Side-chain swaps in a minibinder against a Cocleimonas CBS domain protein

The starting design is a 64-residue minibinder whose three helices lie against a mostly helical surface of a CBS domain protein from Cocleimonas. All structures and effects on binding described here come from computation rather than experiment.

Target sequence: MKTINQILDVKGNQVYVTTPETCVIDAVKEMAKMKCGALIVLQESDIVGVITEQDFTRRVLLNDLDTNKTKVGEVMSSEVAVIEPQKTVSEGMAIMTDKRIRHLPVIDSNNDLIGIISIGDLVKEVIAEQETIIGQLEQYIHS

Starting binder sequence: QDIFNLFLVSEEELKLLGPDNFDDKEKLMKRNKKLKKLKKKVKKIKKKKKKGGKKKKKKKKKKQ

Predicted starting complex, target first:
Amino acid sequence: MKTINQILDVKGNQVYVTTPETCVIDAVKEMAKMKCGALIVLQESDIVGVITEQDFTRRVLLNDLDTNKTKVGEVMSSEVAVIEPQKTVSEGMAIMTDKRIRHLPVIDSNNDLIGIISIGDLVKEVIAEQETIIGQLEQYIHS
Amino acid sequence: QDIFNLFLVSEEELKLLGPDNFDDKEKLMKRNKKLKKLKKKVKKIKKKKKKGGKKKKKKKKKKQ
């Protein structure tokens, strides 16, 4: 099973950030510009939340909030879970499932933010591992 | 040790996948089905190997 660090080596370490005081319309514009589905919310270098396209849809648009006045801090996911780069894909999936979150900031041993992973990133690796084990089982059956 | 369970994706994990991951969700569901089918085949092969060996020995002794 691959580690989170191995996924970041392929995906890249680019992290996009915002603040709790940013208007949600500007956060969504940033997601569109960077072609990303989530921003890490920082307050004075501390990770205080994550805001996603789902947060915007469910908490802003469906509730008819004013996108020009509503701030990221009001609608962000403030249950912050992080993952260390040496953890496995399976451990990442478990955290996301337990917390019902789709993104994990990656924090190294120096407490530095070195990346972000999504449920999609982890799932692509699970699919590849499933293909490998399926092939091994088929060889066993036909041997 | 049941390595099959390490690669099966649970229903809870599948629920995290939204419209943006639809193609991947379909792949996982298809591969989950295939893994479960292959697990049953492997168990049947192991069971037949044990029982078949004992049955063949018993049948030969009976026929003698």
């Amino acid at each position: 099973m691959k580690t989170i660090n191995q996924i970041l080596d392929v995906k890249g370490n680019q992290v996009y950030v915002t603040t709790p005081e940013t208007c949600v319309i500007d956060a969504v514009k940033e997601m569109a510009k960077m072609k990303c589905g989530a921003l890490i919310v920082l307050q004075e270098s501390d990770i205080v939340g994550v805001i996603t396209e789902q947060d915007f849809t469910r908490r802003v648009l469906l509730n008819d909030l004013d996108t020009n006045k509503t701030k990221v801090g009001e609608v962000m996911s403030s249950e912050v879970a992080v993952i260390e780069p040496q953890k496995t894909v399976s451990e990442g999936m478990a955290i996301m499932t337990d917390k019902r979150i789709r993104h994990l900031p990656v924090i190294d041993s120096n407490n530095d933010l070195i990346g972000i992973i999504s449920i999609g990133d982890l799932v692509k690796e699970v699919i590849a591992e499933q293909e490998t084990i399926i092939g091994q089982l088929e060889q066993y059956i036909h041997s | 040790q049941d390595i099959f369970n390490l690669f099966l994706v649970s229903e809870e994990e599948l629920k995290l996948l939204g419209p943006d991951n639809f193609d991947d969700k379909e792949k996982l569901m298809k591969r989950n089905k295939k893994l479960k089918k292959l697990k049953k085949k492997v168990k049947k092969i192991k069971k037949k190997k044990k029982k078949g060996g004992k049955k063949k020995k018993k049948k030969k002794k009976k026929k003698q």

The binder's third helix follows a hydrophobic stripe on the target, from Val123 through Ile127 and Ile134 to Ile141. Its second helix covers a patch around target Met96, Thr97 and Ile119, and its first rests on target Ile133 and Leu137. Each variant is made from the best design so far, called the parent. Swapped residues always belong to the binder, and the residues they contact belong to the target.

The first variant changes Asp24 to Tyr and Ile45 to Leu, both in the third helix. Asp24 lies against target Val123 and Ile127 and forms a salt bridge with Lys124, while Ile45 touches Ile141. The pair is expected to reduce affinity. Tyr24 meets the same residues without the charge pairing, and Leu45 adds Tyr140, but binder Leu16 and Leu38 each lose some packing. These losses may outweigh the added surface.

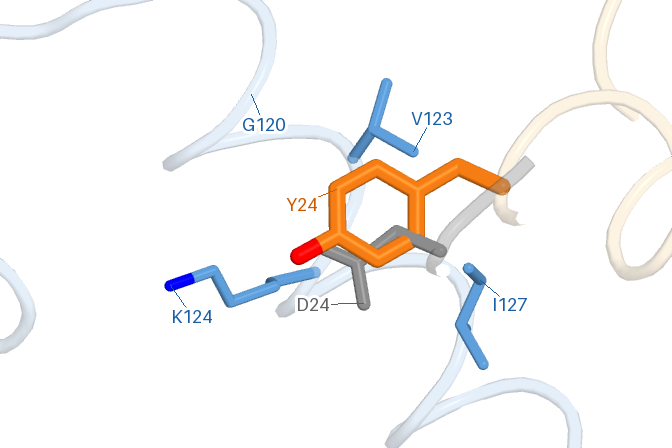
Asp24 to Tyr near target Val123, Lys124 and Ile127, with the old side chain gray, the new one orange and target residues blue. The close-ups each come from a single predicted structure, whose polar contacts are dashed; the text counts only contacts that most of the models share.

In the second helix, Glu13 to His is combined with Leu17 to Val. Glu13 rests on target Met93 and Thr97, and Leu17 on Ile119 and Val123. The modelled interaction gets weaker. His13 gains hydrogen bonds to Thr97 and the Met93 backbone, but Val17 only grazes the target, suggesting that valine is too short for this hydrophobic site.

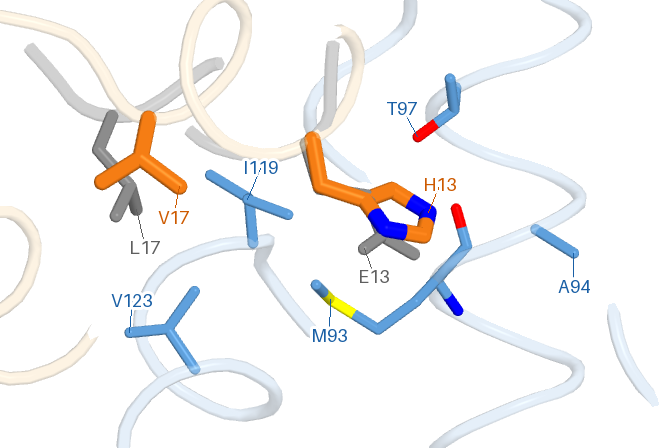
Glu13 to His and Leu17 to Val, with target Met93, Thr97, Ile119 and Val123.

Another variant changes Glu13 to Asp, beside target Met93 and Thr97, and Asn21 to Ala, at a loop position that hydrogen bonds to Arg102. It comes out behind in the prediction. Asp13 still touches Met93 and hydrogen bonds to Thr97, whereas Ala21 has no lasting contact. Either the shorter acid or the disengaged loop could be responsible.

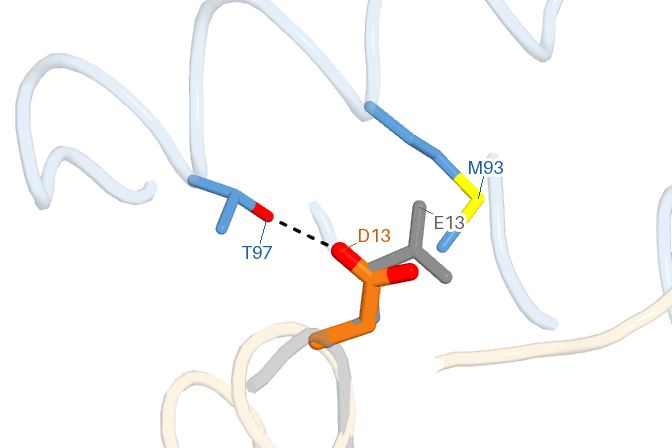
Glu13 to Asp, with target Met93 and Thr97.

Leu28 to Trp is paired with Lys46 to Ser in the third helix. Leu28 sits against target Val123, Val126 and Ile127, while Lys46 only brushes Tyr140. This variant is expected to be a much weaker binder. It cannot be placed reliably on the target, plausibly because tryptophan is too large for the space leucine occupies.

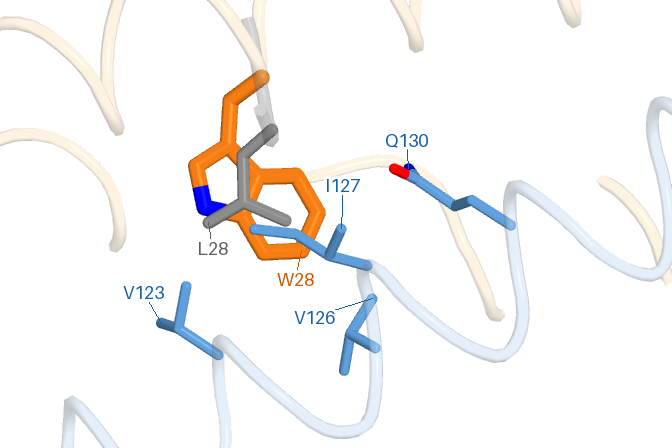
Leu28 to Trp, with target Val123, Val126, Ile127 and Gln130.

The next swaps are Leu16 to Glu and Leu35 to Tyr. Leu16 nestles among target Met96, Thr97, Arg100 and Ile119, with a backbone hydrogen bond to Arg102, and Leu35 lies on Gln130, Ile133 and Ile134. The modelled interaction gets far weaker, and no dependable binding arrangement emerges. Partly burying a charge at one site or crowding the other could each explain this.

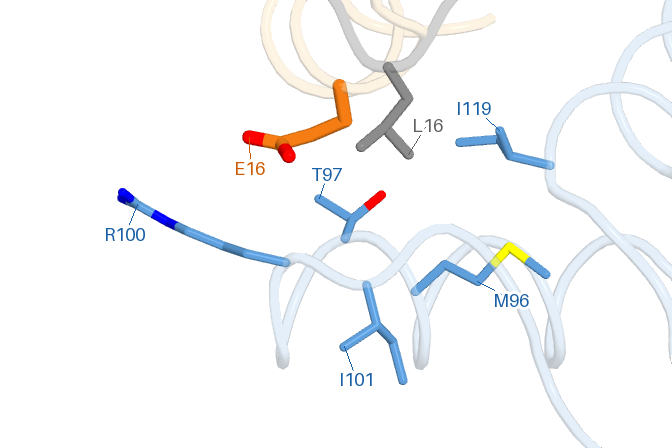
Leu16 to Glu, with target Met96, Thr97, Arg100 and Ile119.

Leu8 to Phe accompanies Arg31 to Phe. Leu8, in a loop, hardly reaches target Gln130, while Arg31 stretches over Ile127, Gln130 and Ile134 and pairs with the charge of Glu131. Together the swaps are expected to reduce affinity. Phe8 makes no persistent contact, and Phe31 retains only Gln130 and Ile134. The ring may suit this partly polar site poorly because it offers neither a salt bridge nor a hydrogen bond.

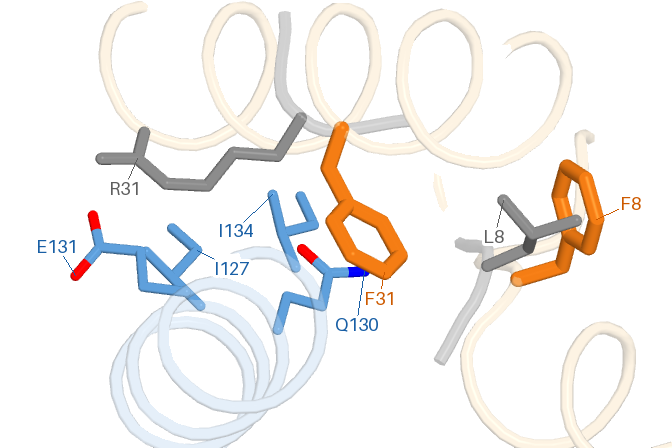
Arg31 to Phe and Leu8 to Phe, with target Ile127, Gln130, Glu131 and Ile134.

Asp24 to Trp is tested with Leu38 to His. Asp24 is the salt-bridge partner of target Lys124, and Leu38 fits among Ile134, Leu137, Glu138 and Ile141. The variant comes out far behind in the prediction, with its position on the target uncertain. A polar ring in the greasy site of Leu38 is one likely cost, and a bulky ring in place of the acid is another.

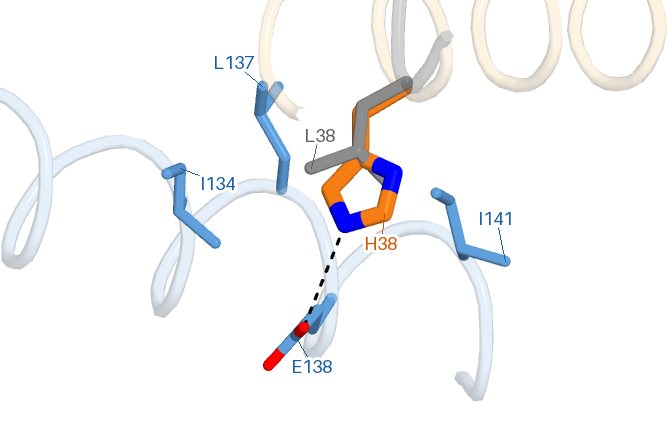
Leu38 to His, with target Ile134, Leu137, Glu138 and Ile141.

Leu17 to Arg and Asn32 to Thr alter, respectively, a contact with target Ile119 and Val123 and a hydrogen-bond partner of Gln130. The modelled interaction weakens. Thr32 keeps the hydrogen bond, but Arg17 turns toward Thr97, and binder Glu13 and Leu16 lose part of their packing. The charged side chain seems to unsettle the second helix by leaving its hydrophobic site.

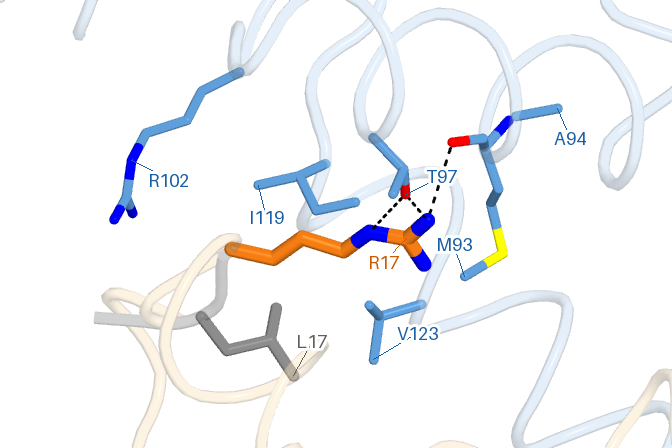
Leu17 to Arg, with target Thr97, Arg102, Ile119 and Val123.

Also in the second helix, Glu12 to Arg is joined by Leu16 to Gln. Glu12 skims target Thr97, and Leu16 occupies the patch between Met96 and Ile119. Predicted affinity is essentially unchanged, and the parent is retained. Arg12 lies against Thr97 and forms a salt bridge with Asp98, while Gln16 gives up much of leucine's packing but hydrogen bonds to the Met96 backbone. The polar gains may offset the hydrophobic loss.

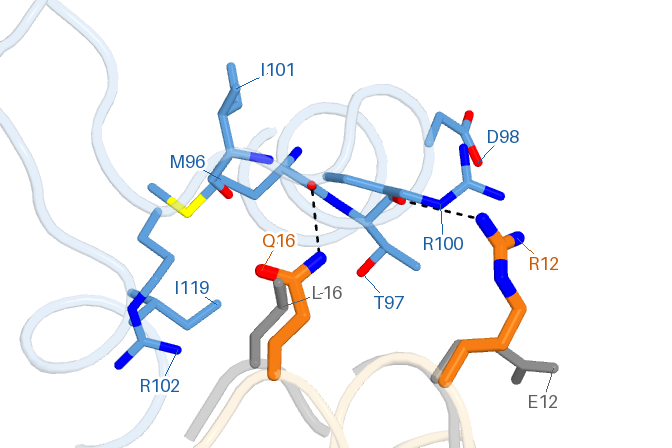
Leu16 to Gln and Glu12 to Arg, with target Met96, Thr97, Asp98 and Arg102.

Leu16 to Tyr, in that same patch, is combined with Lys41 to Pro, where the lysine touches target Ile141. The swaps are expected to reduce affinity greatly, and the complex has no well-defined geometry. Proline lacks the backbone hydrogen that a helix needs and may disrupt the third helix, so the result says little about tyrosine itself.

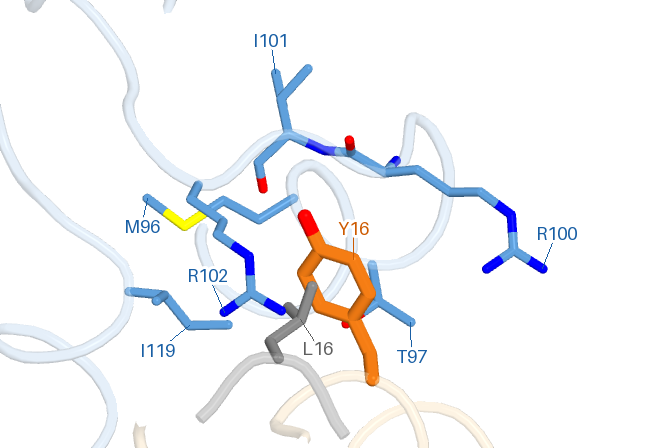
Leu16 to Tyr, with target Met96, Thr97, Arg100 and Ile119.

The following variant carries Asn32 to His and Leu38 to Val. Asn32 hydrogen bonds to target Gln130, and Leu38 spans the stripe from Ile134 to Ile141. It is expected to be a weaker binder. His32 loses the hydrogen bond and Val38 reaches only Leu137, so both swaps may loosen the hold of the third helix.

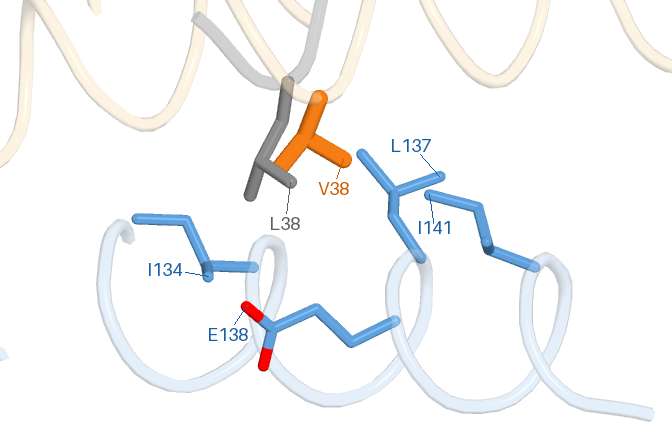
Leu38 to Val, with target Ile134, Leu137, Glu138 and Ile141.

Asn21 to His and Lys41 to Gln replace residues that contact target Arg102 and Ile141, respectively. The variant comes out about level in the prediction and is not carried forward. His21 trades the hydrogen bond for faint contact with Ile119 and Gly120, and Gln41 still meets Ile141. Neither original side chain appears essential.

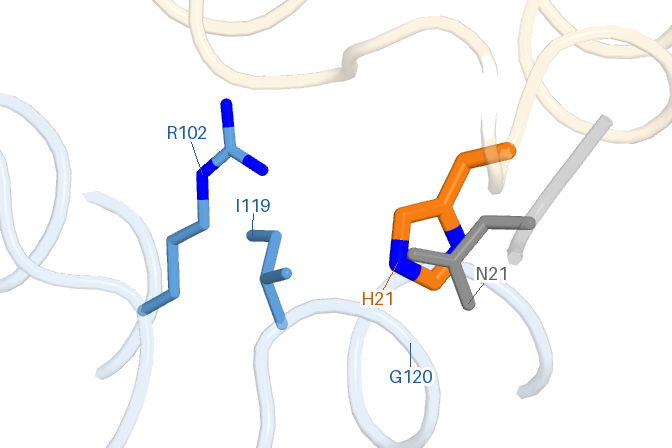
Asn21 to His, with target Arg102, Ile119 and Gly120.

Phe7 to Ser is paired with Leu38 to Phe. In the first helix, Phe7 lies on target Glu129 and Ile133 with a backbone hydrogen bond to Gln130, while Leu38 sits between Ile134 and Ile141. The modelled interaction gets weaker. The binder's placement is too uncertain to assign contacts, but removing a packing ring and adding one where leucine fits could both contribute.

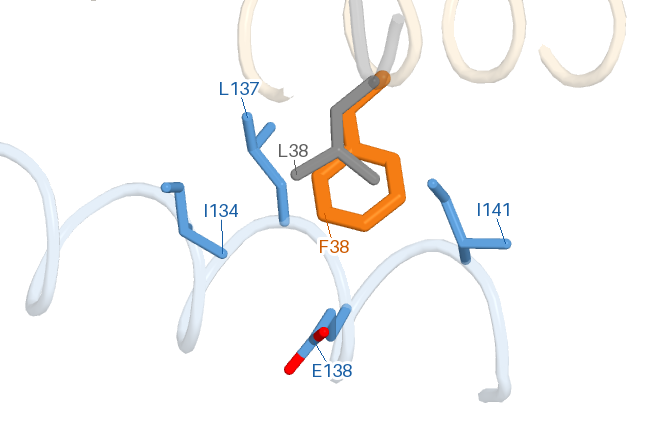
Leu38 to Phe, with target Ile134, Leu137, Glu138 and Ile141.

Val9 to Asp comes with Val42 to Tyr. Val9, in a loop, lightly touches target Val126 and Gln130, and Val42 rests on Tyr140 and Ile141. This variant falls behind in the prediction. Asp9 holds no stable contact, Tyr42 exchanges Ile141 for Leu137, and binder Phe7 loses its packing and backbone hydrogen bond. Displacement of the first helix may account for the decline.

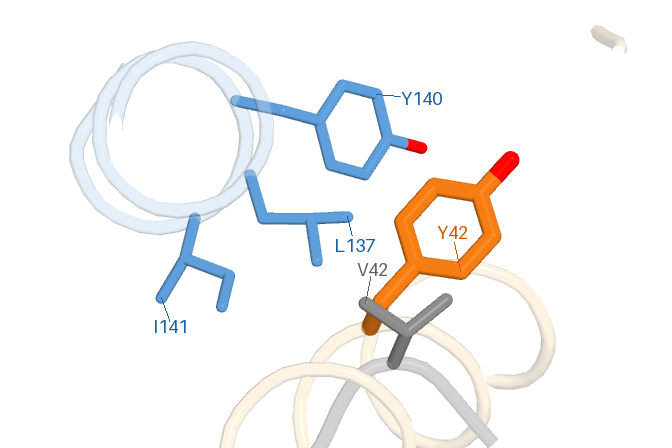
Val42 to Tyr, with target Leu137, Tyr140 and Ile141.

Phe7 to Tyr is combined with Leu16 to Phe. Phe7 contacts target Glu129 and Ile133, and Leu16 contacts Met96, Thr97, Arg100 and Ile119. The pair is expected to enhance affinity, and this variant becomes the parent. Both residues keep their earlier contacts, with Tyr7 adding target Met1 and Phe16 extending its packing to Ile101 and Arg102. Fuller coverage probably helps, although the two contributions cannot be separated.

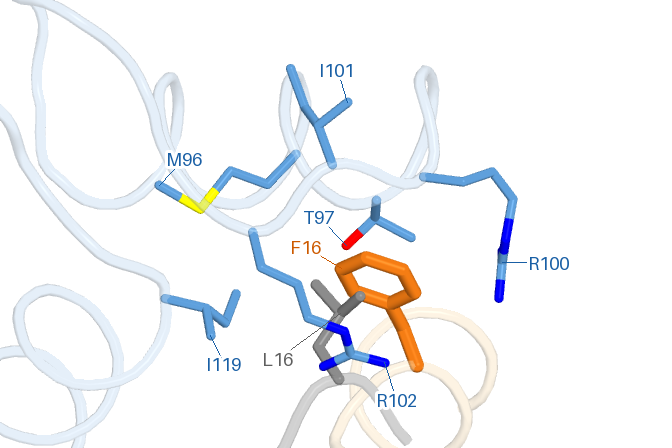
Leu16 to Phe, with target Met96, Thr97, Arg100, Ile101, Arg102 and Ile119.

On this parent, Leu6 to Gln is tested with Leu28 to Ile. Leu6 only brushes target Met1, while Leu28 meets Val123, Val126 and Ile127. The modelled interaction gets stronger, and both swaps are kept. Gln6 remains marginal and Ile28 rests on Ile127 alone, so the contacts do not explain the gain.

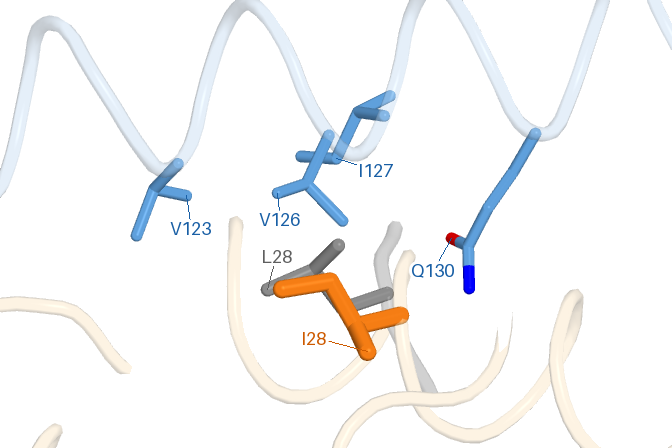
Leu28 to Ile, with target Val123, Val126, Ile127 and Gln130.

Asp24 to Glu and Ile28 to Phe follow. In the current parent both residues touch target Ile127, and Asp24 also touches Val123. The variant is expected to be a much weaker binder and is dropped. Glu24 keeps the same partners and Phe28 adds Val123 and Val126, so lost contact is not the evident cause. As with tryptophan here, a large ring may fit poorly between the helices.

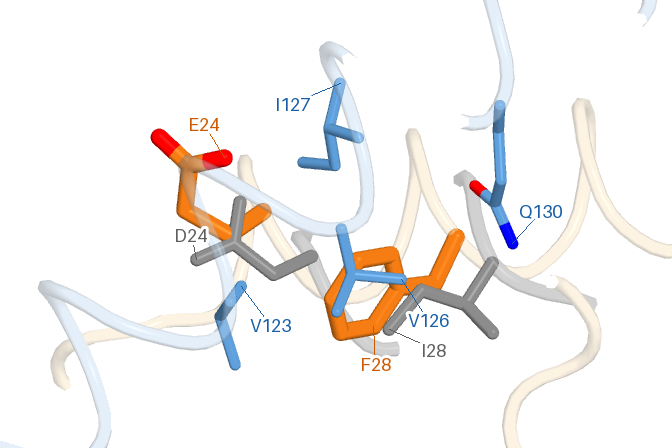
Ile28 to Phe and Asp24 to Glu, with target Val123, Val126 and Ile127.

Asn21 to Phe is paired with Arg31 to Asn. In the parent, Asn21 only skims target Arg102 and Ile119, while Arg31 lies across Ile127, Gln130 and Ile134 and forms a salt bridge with Glu131. The variant comes out ahead in the prediction and is adopted. Phe21 covers Ile119, Gly120 and Val123, and Asn31 hydrogen bonds to Gln130 while staying against Ile134. The new hydrophobic packing and hydrogen bond may together outweigh the lost salt bridge.

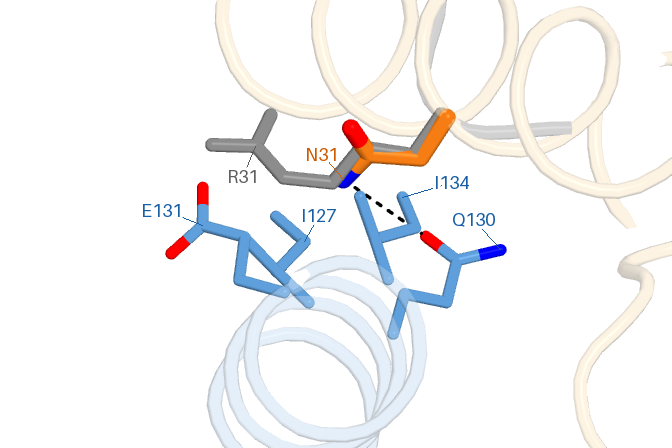
Arg31 to Asn, with target Ile127, Gln130, Glu131 and Ile134.

This last variant is the best overall and is expected to be a far stronger binder than the starting design. It carries Leu6 to Gln, Phe7 to Tyr, Leu16 to Phe, Asn21 to Phe, Leu28 to Ile and Arg31 to Asn, and its interface is predicted with confidence.

Final binder sequence: QDIFNQYLVSEEELKFLGPDFFDDKEKIMKNNKKLKKLKKKVKKIKKKKKKGGKKKKKKKKKKQ

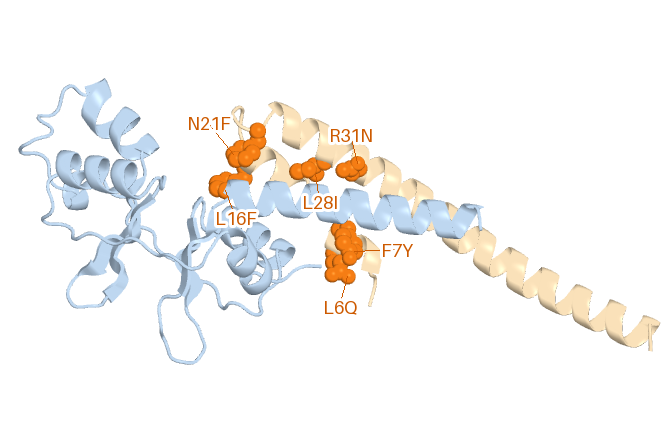
The whole final complex, with the target pale blue, the binder pale orange and side chains that differ from the start as orange spheres.

The predictions favor a binder that covers both the target's patch around Met96 and Ile119 and its stripe from Val123 to Ile141. Because every variant carries paired swaps, the preferences at single positions are inferences. At the patch, the favored binder residues are Phe16, Leu17 and Phe21, which provide broad hydrophobic contact, with Glu13 alongside. An aromatic residue at binder position 7 covers target Glu129 and Ile133. Along the stripe, the predictions favor aliphatic side chains at binder Ile28, Leu35, Leu38 and Val42, a small acid at position 24, and asparagines at 31 and 32 that hydrogen bond to target Gln130.

The predictions disfavor large rings at binder positions 24, 28, 35, 38 and 42, shorter side chains at 17 and 38, charged replacements at 16 and 17, and proline within the third helix. Added contact alone is not enough: aromatic bulk appears to suit the patch, whereas the stripe appears to prefer moderately sized side chains on an unbroken helix.